The target is a toxin from Actinomycetota, or possibly one domain of it, and the starting design is a 73-residue minibinder that rests against it mainly through helices 1 and 4. All structures and binding outcomes here come from computational models of the complex, not from measurements.

Target sequence: MEISASARKHGIPDVDIRHAWANALRLIEFDYQGEERLLVIGPDASGRLLELAVPVDGPTRIIHADGLRTRFYDYLR

Starting design: RLVRVLAFITKALAKKGMPGGEEKAAEISAQKTDRGALEVMLKHLQELEEISKGKPELHEAVRVFVKAVKRML

Co-folded model of the target and the binder:
């Protein structure tokens, strides 16, 4: 996976982003401003849940990474 | 739904990463059921998993999509 500058914006270390990707628990389709994205939920190296986004048309690039927002917790059920 | 998104992703990866990728993409599009599409996607993604062993960024992505498709079958 390529980790973009936009994915590093929230200060999540690359090792934690790669851990969350490799251990993905959920993949969810979503639309962002008319563009399809894949939302990926997985644990960082410490077990804390992250949200990642990849573009559907470039799925080897992580373009967003942050701590999992509470509005997405329902995807884990 | 997620099957449609995974089909789009798998077709894009096949076109760029596999010999005969346009034909492999067309095989996915030709399926009439979600299960048929998932089975063809898995076949192609598993081949890509092997082919991509020398391309770490691609291999890392493909492994997750293999698991995702398996979970839906």
């Amino acid at each position: 996976m390529e980790i973009s500058a936009s994915a590093r914006k929230h200060g999540i270390p690359d090792v934690d982003i790669r851990h969350a990707w490799a251990n993905a628990l959920r993949l969810i389709e979503f639309d962002y401003q008319g563009e399809e994205r894949l939302l990926v939920i997985g644990p960082d190296a410490s077990g804390r849940l992250l949200e990642l986004a990849v573009p559907v048309d470039g799925p080897t690039r992580i373009i967003h990474a942050d701590g999992l927002r509470t509005r997405f917790y329902d995807y884990l059920r | 739904r997620l099957v449609r998104v995974l089909a789009f992703i798998t077709k894009a990866l096949a076109k760029k990463g596999m010999p005969g990728g346009e034909e492999k993409a067309a095989e996915i599009s030709a399926q009439k059921t979600d299960r048929g599409a998932l089975e063809v996607m898995l076949k192609h993604l598993q081949e890509l998993e092997e082919i991509s062993k020398g391309k770490p960024e691609l291999h890392e992505a493909v492994r997750v999509f293999v698991k995702a498709v398996k979970r839906m079958l």

The binder's helix 1 lays V5, F8, I9 and L13 across a surface formed by the target's E29, V56, D57 and P59, while binder R4 pairs with target E36. On helix 4, E57 and E60 meet the target's first residue, M1, and V64 and F65 sit against its W21 and L27. Each trial makes one or more swaps in the current lead, the best design up to that point, and is judged against it.

What does R1Y do in the loop that begins the binder?

Result: Computed binding goes down, and the starting design stays in place. R1 makes a backbone hydrogen bond to target E29, whereas tyrosine only grazes that residue. A bulky aromatic ring may be an awkward fit at this end of the chain.

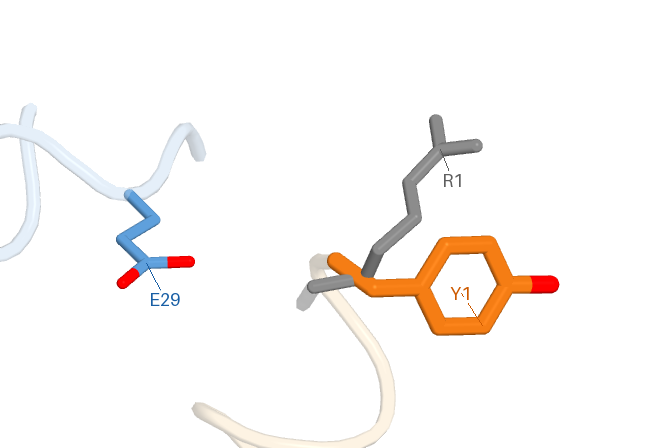
R1Y beside target E29, with the old side chain in gray, the new one in orange and the target in blue. Dashes in these pictures mark polar contacts in a single prediction; the text counts only contacts that most of the models share.

How does the binder fare with I9W + R71I, one swap each in helices 1 and 4?

Result: The pair brings a large predicted loss and is dropped. Beforehand, I9 nestles against target V56 and P59, and R71 just brushes target A24 and L25. Afterwards, the binder cannot be placed reliably. Crowding by the much larger tryptophan is a plausible cause, but the two swaps are not tested separately.

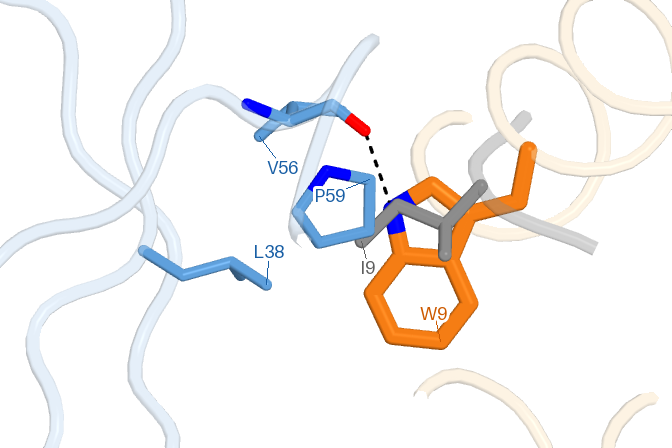
I9W with target L38, V56 and P59.

What happens with V64Y on helix 4?

Result: This swap is expected to reduce affinity sharply, so valine stays. Its compact, branched side chain fits against target W21 and L27. The tyrosine variant has no dependable modelled arrangement, which suggests that the site lacks room for a long ring with a polar tip.

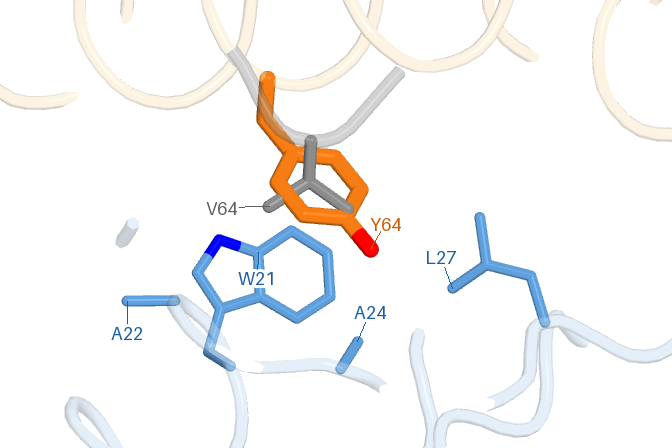
V64Y among target W21, A22, A24 and L27.

And V5N, which puts a polar side chain on helix 1?

Result: The variant is predicted to bind far worse and is set aside. V5 lies against target E29 and V56; with asparagine, the binder's position becomes uncertain. An amide is costly to shield from water unless it finds hydrogen-bond partners, and asparagine is also a poor helix former. Either could contribute.

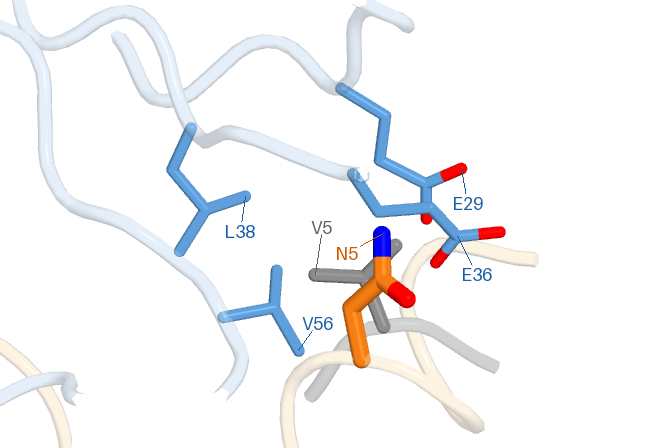
V5N with target E29, E36, L38 and V56.

Does L2I, a change of branching early in helix 1, make a difference?

Result: Computed binding is essentially unchanged, and leucine is retained. L2 only skims target L27, E29 and L38, while isoleucine settles against target I28. These equally sized hydrophobic residues appear interchangeable at the edge of the interface.

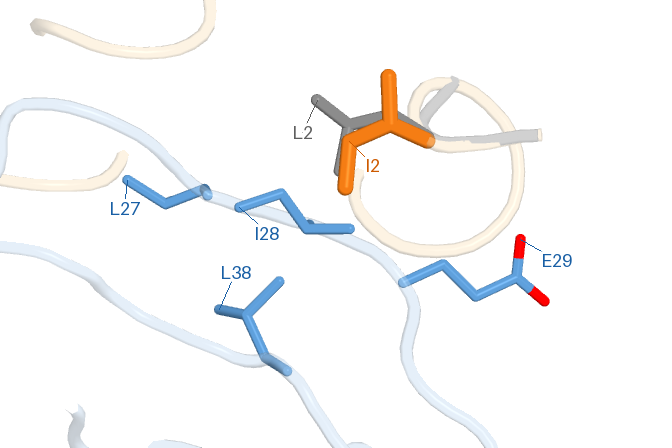
L2I near target L27, I28, E29 and L38.

What comes of F8K, trading a ring for a positive charge on helix 1?

Result: It is a predicted gain, and this variant becomes the current lead. Phenylalanine leans on target V56 and D57. Lysine keeps the V56 contact, lies along target E36 and forms a salt bridge with it. Lysine probably suits this spot because its hydrocarbon stem can cover the valine while its charged tip reaches the acid. Elsewhere, binder A61 picks up contact with target M1.

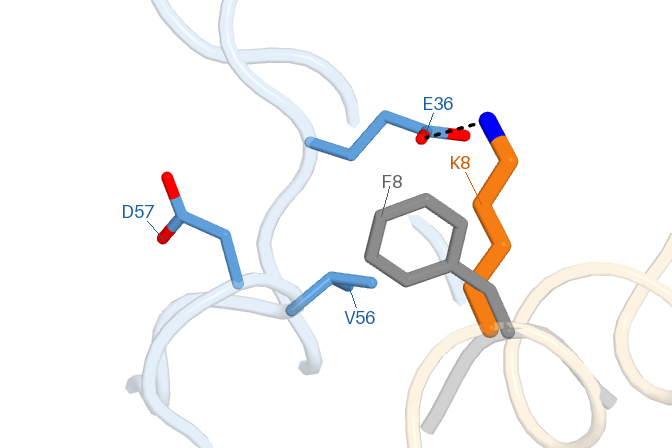
F8K beside target E36, V56 and D57.

With K8 in place, what does E57D do on helix 4?

Result: Predicted affinity holds steady, so the current lead keeps E57. Both acids rest against target M1 and share a backbone-to-backbone hydrogen bond with it. That bond uses no side-chain atoms, which may be why shortening the residue by one carbon matters so little.

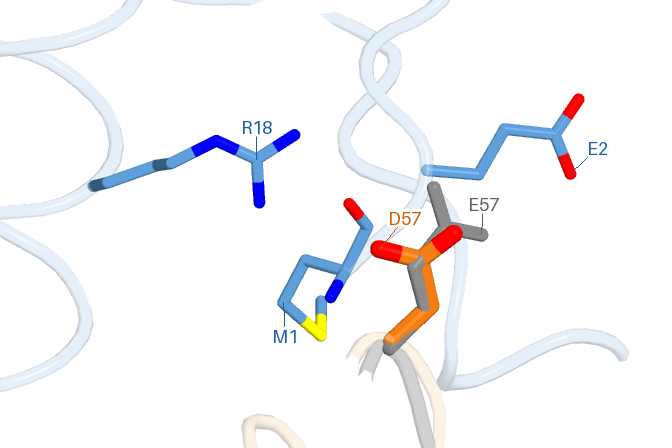
E57D with target M1, E2 and R18.

What about R1Y + R71W, at opposite ends of the binder?

Result: The combination is predicted to bind worse and is not kept. In the current lead, R1 forms a salt bridge with target E29, but tyrosine finds no lasting contact. Tryptophan at binder position 71 lies against target L25 and L27, where arginine hardly reached the surface. R1Y is the likelier culprit, given its earlier predicted loss alone, and the separate effect of R71W is unknown.

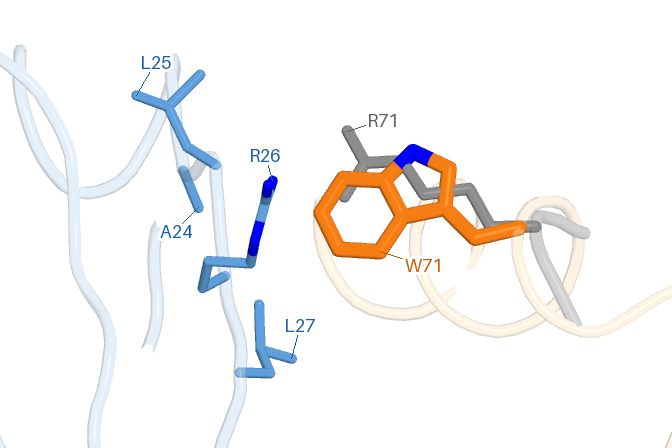
R71W alongside target A24, L25, R26 and L27.

How does helix 4 respond to the hydrophobic swap E60L?

Result: Computed binding falls steeply, and glutamate stays. E60 does several jobs: it forms a salt bridge with target R18, hydrogen-bonds to the backbone of target M1, and rests against both M1 and target W21. Its own backbone also hydrogen-bonds to W21. Leucine offers only nonpolar contact with target W21 and A22, apparently a poor substitute for that polar network.

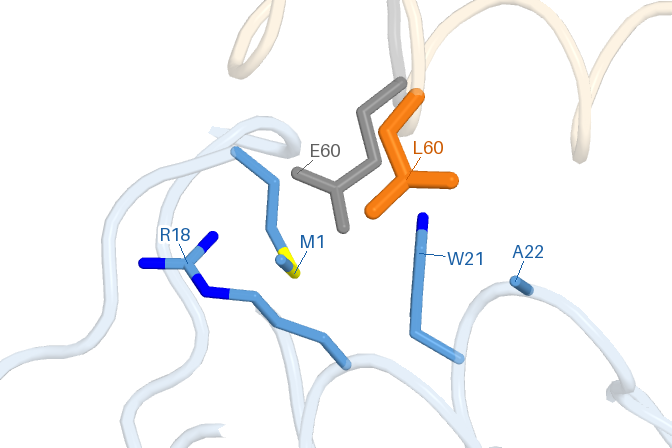
E60L among target M1, R18, W21 and A22.

What is the effect of L13I, farther along helix 1?

Result: No real change in affinity is expected, and L13 remains. Either side chain covers target P59. Binder A12 gains a contact with that proline while binder F65 loses one with target L27, small shifts that may offset each other.

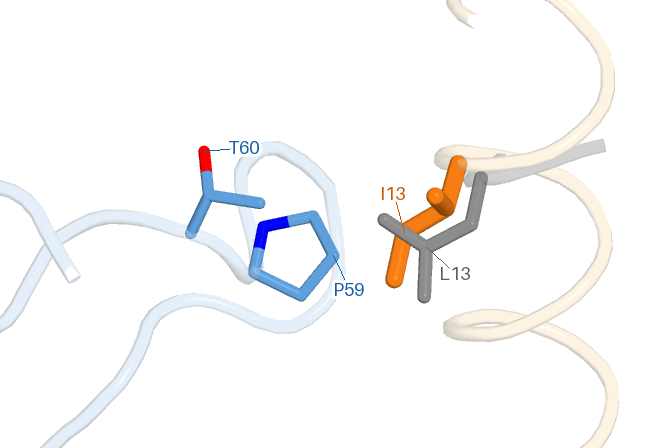
L13I next to target P59 and T60.

What follows from F65Y, which adds a single hydroxyl on helix 4?

Result: A large predicted gain makes this the current lead, now carrying F8K + F65Y. The ring keeps phenylalanine's contacts with target W21, L27, L38 and P59, and the residue adds a hydrogen bond to the P59 backbone. The likely advantage is that it satisfies a backbone carbonyl without giving up hydrophobic packing. Binder E60 also settles against target R18.

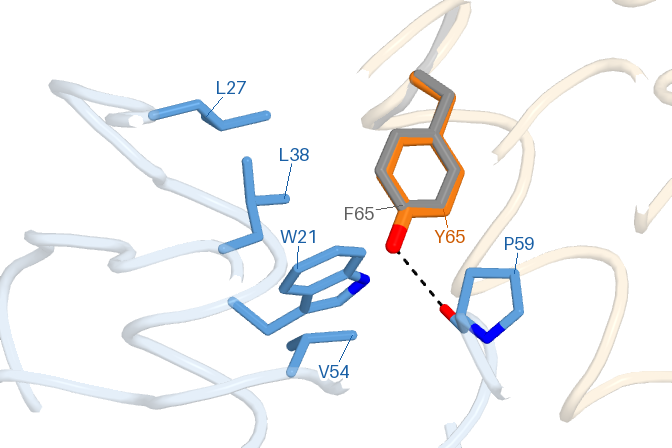
F65Y with target W21, L27, L38, V54 and P59.

How does R4M + K8L, removing two positive charges from helix 1, turn out?

Result: These swaps are expected to reduce affinity, and neither is carried forward. Binder position 4 has no consistent target contact in either model. Leucine at position 8 still touches target V56 but gives up the packing and salt bridge with target E36, and binder E60 fits less closely against target R18. Together with F8K, this points to the value of lysine's charge, although R4M may share the blame.

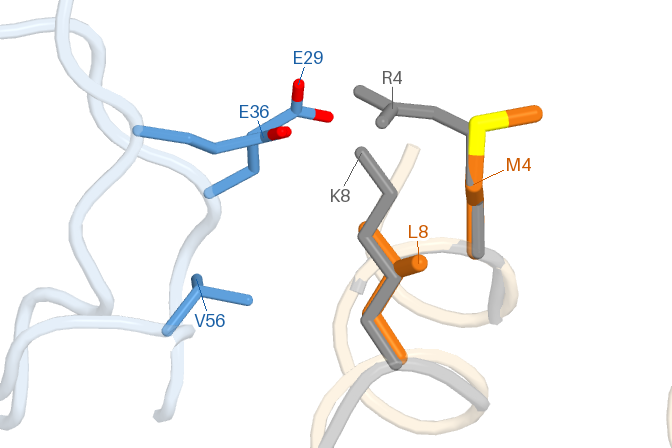
K8L and R4M near target E29, E36 and V56.

What does R1S, a small polar residue at the binder's tip, change?

Result: Computed binding stays about level, so the current lead stands. Serine loses the backbone hydrogen bond to target E29 and scarcely meets that residue. Helix 1 gains contacts with target I28, L38 and V56, while helix 4 loses some with target M1 and R18. Neither the arginine nor its hydrogen bond seems indispensable.

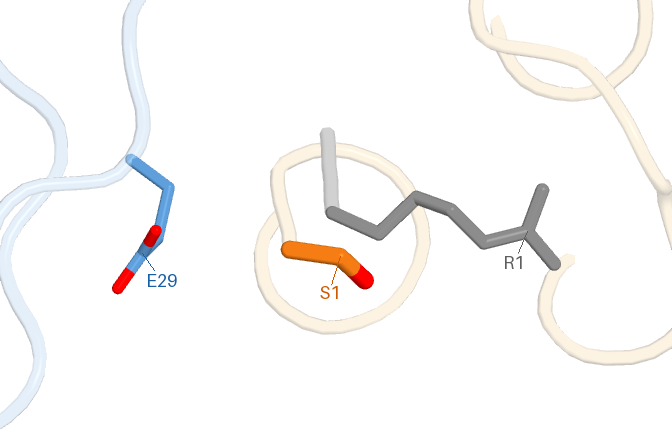
R1S beside target E29.

Where does R1N + A12V, in the opening loop and helix 1, leave the design?

Result: It is predicted to bind better, and both swaps join the current lead. Asparagine preserves the backbone hydrogen bond to target E29. Valine keeps alanine's contact with target P59 and extends to target D57. Fuller coverage of that target loop is a reasonable explanation, but neither swap is tested alone, so the credit belongs to the pair.

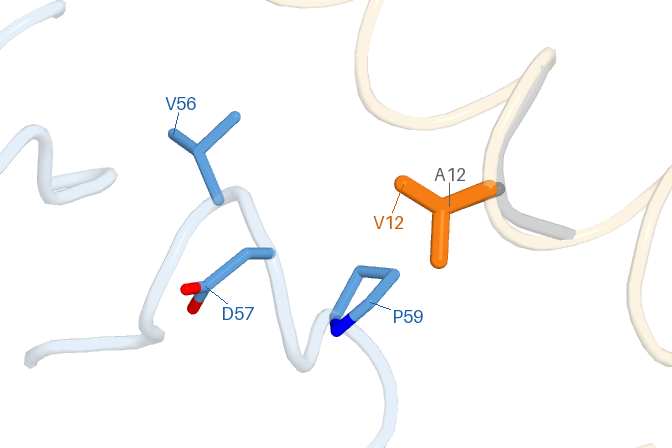
A12V with target V56, D57 and P59.

What do the conservative swaps V64I + K67R do on helix 4?

Result: The prediction is effectively a tie, and the pair is not adopted. Isoleucine keeps valine's contact with target W21 and adds target A22. Where K67 only brushes A22, arginine hydrogen-bonds to the backbones of target A22 and A24, and binder E57 gains a salt bridge with target R18. The contacts do not explain why no predicted gain follows.

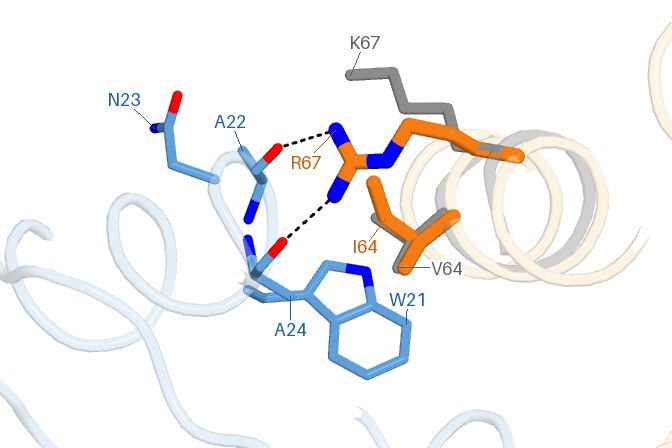
V64I and K67R by target W21, A22, N23 and A24.

How does A61Y + A68H, replacing two helix 4 alanines with rings, play out?

Result: Computed binding drops a long way, and both alanines stay. A61 touches target M1 and T60; tyrosine also reaches target W21, P59 and I62 and hydrogen-bonds to the P59 backbone. Histidine rests on target L27, which A68 hardly reaches, and bonds to the backbone of target A24. However, binder E60 loses its salt bridge to target R18, its hydrogen bond to M1 and its packing against W21. As with E60L, disrupting that network probably costs more than the new contacts repay, though neither swap can be singled out.

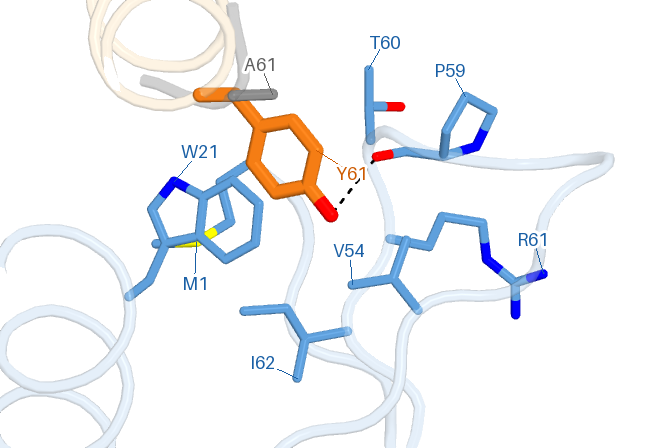
A61Y among target M1, W21, V54, P59, T60, R61 and I62.

The best design overall carries R1N + F8K + A12V + F65Y. It is predicted to bind far better than the start, and its interface is modelled with confidence.

Final design: NLVRVLAKITKVLAKKGMPGGEEKAAEISAQKTDRGALEVMLKHLQELEEISKGKPELHEAVRVYVKAVKRML

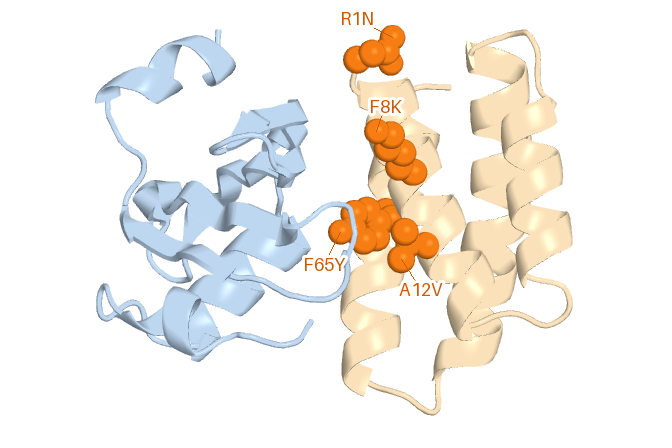
The whole final complex, with the target in pale blue, the binder in pale orange and the side chains that differ from the start as orange spheres.

So what does this target want from a binder? On helix 4, the predictions favor a tyrosine at position 65 that packs against target W21 and hydrogen-bonds to the backbone of target P59. They also favor a glutamate at 60 to link target M1, R18 and W21, and a compact hydrophobic residue at 64. Either acid serves at binder position 57.

On helix 1, they favor modest aliphatic side chains at 5, 9, 12 and 13, covering the surface from target E29 to the loop holding V56 and P59. Lysine is the preferred residue of those tried at binder position 8, where it combines packing with a salt bridge to target E36. Just before the helix, position 1 accepts arginine, serine or asparagine.

The predictions argue against tyrosine at binder positions 1 and 64, asparagine at 5 and leucine at 60. Paired swaps also caution against tryptophan at 9, removing the charges at 4 and 8 together, and placing rings at both 61 and 68. Extra contacts alone do not ensure a predicted gain: the favored designs add a well-matched interaction while leaving the hydrophobic fit and the network around binder E60 intact.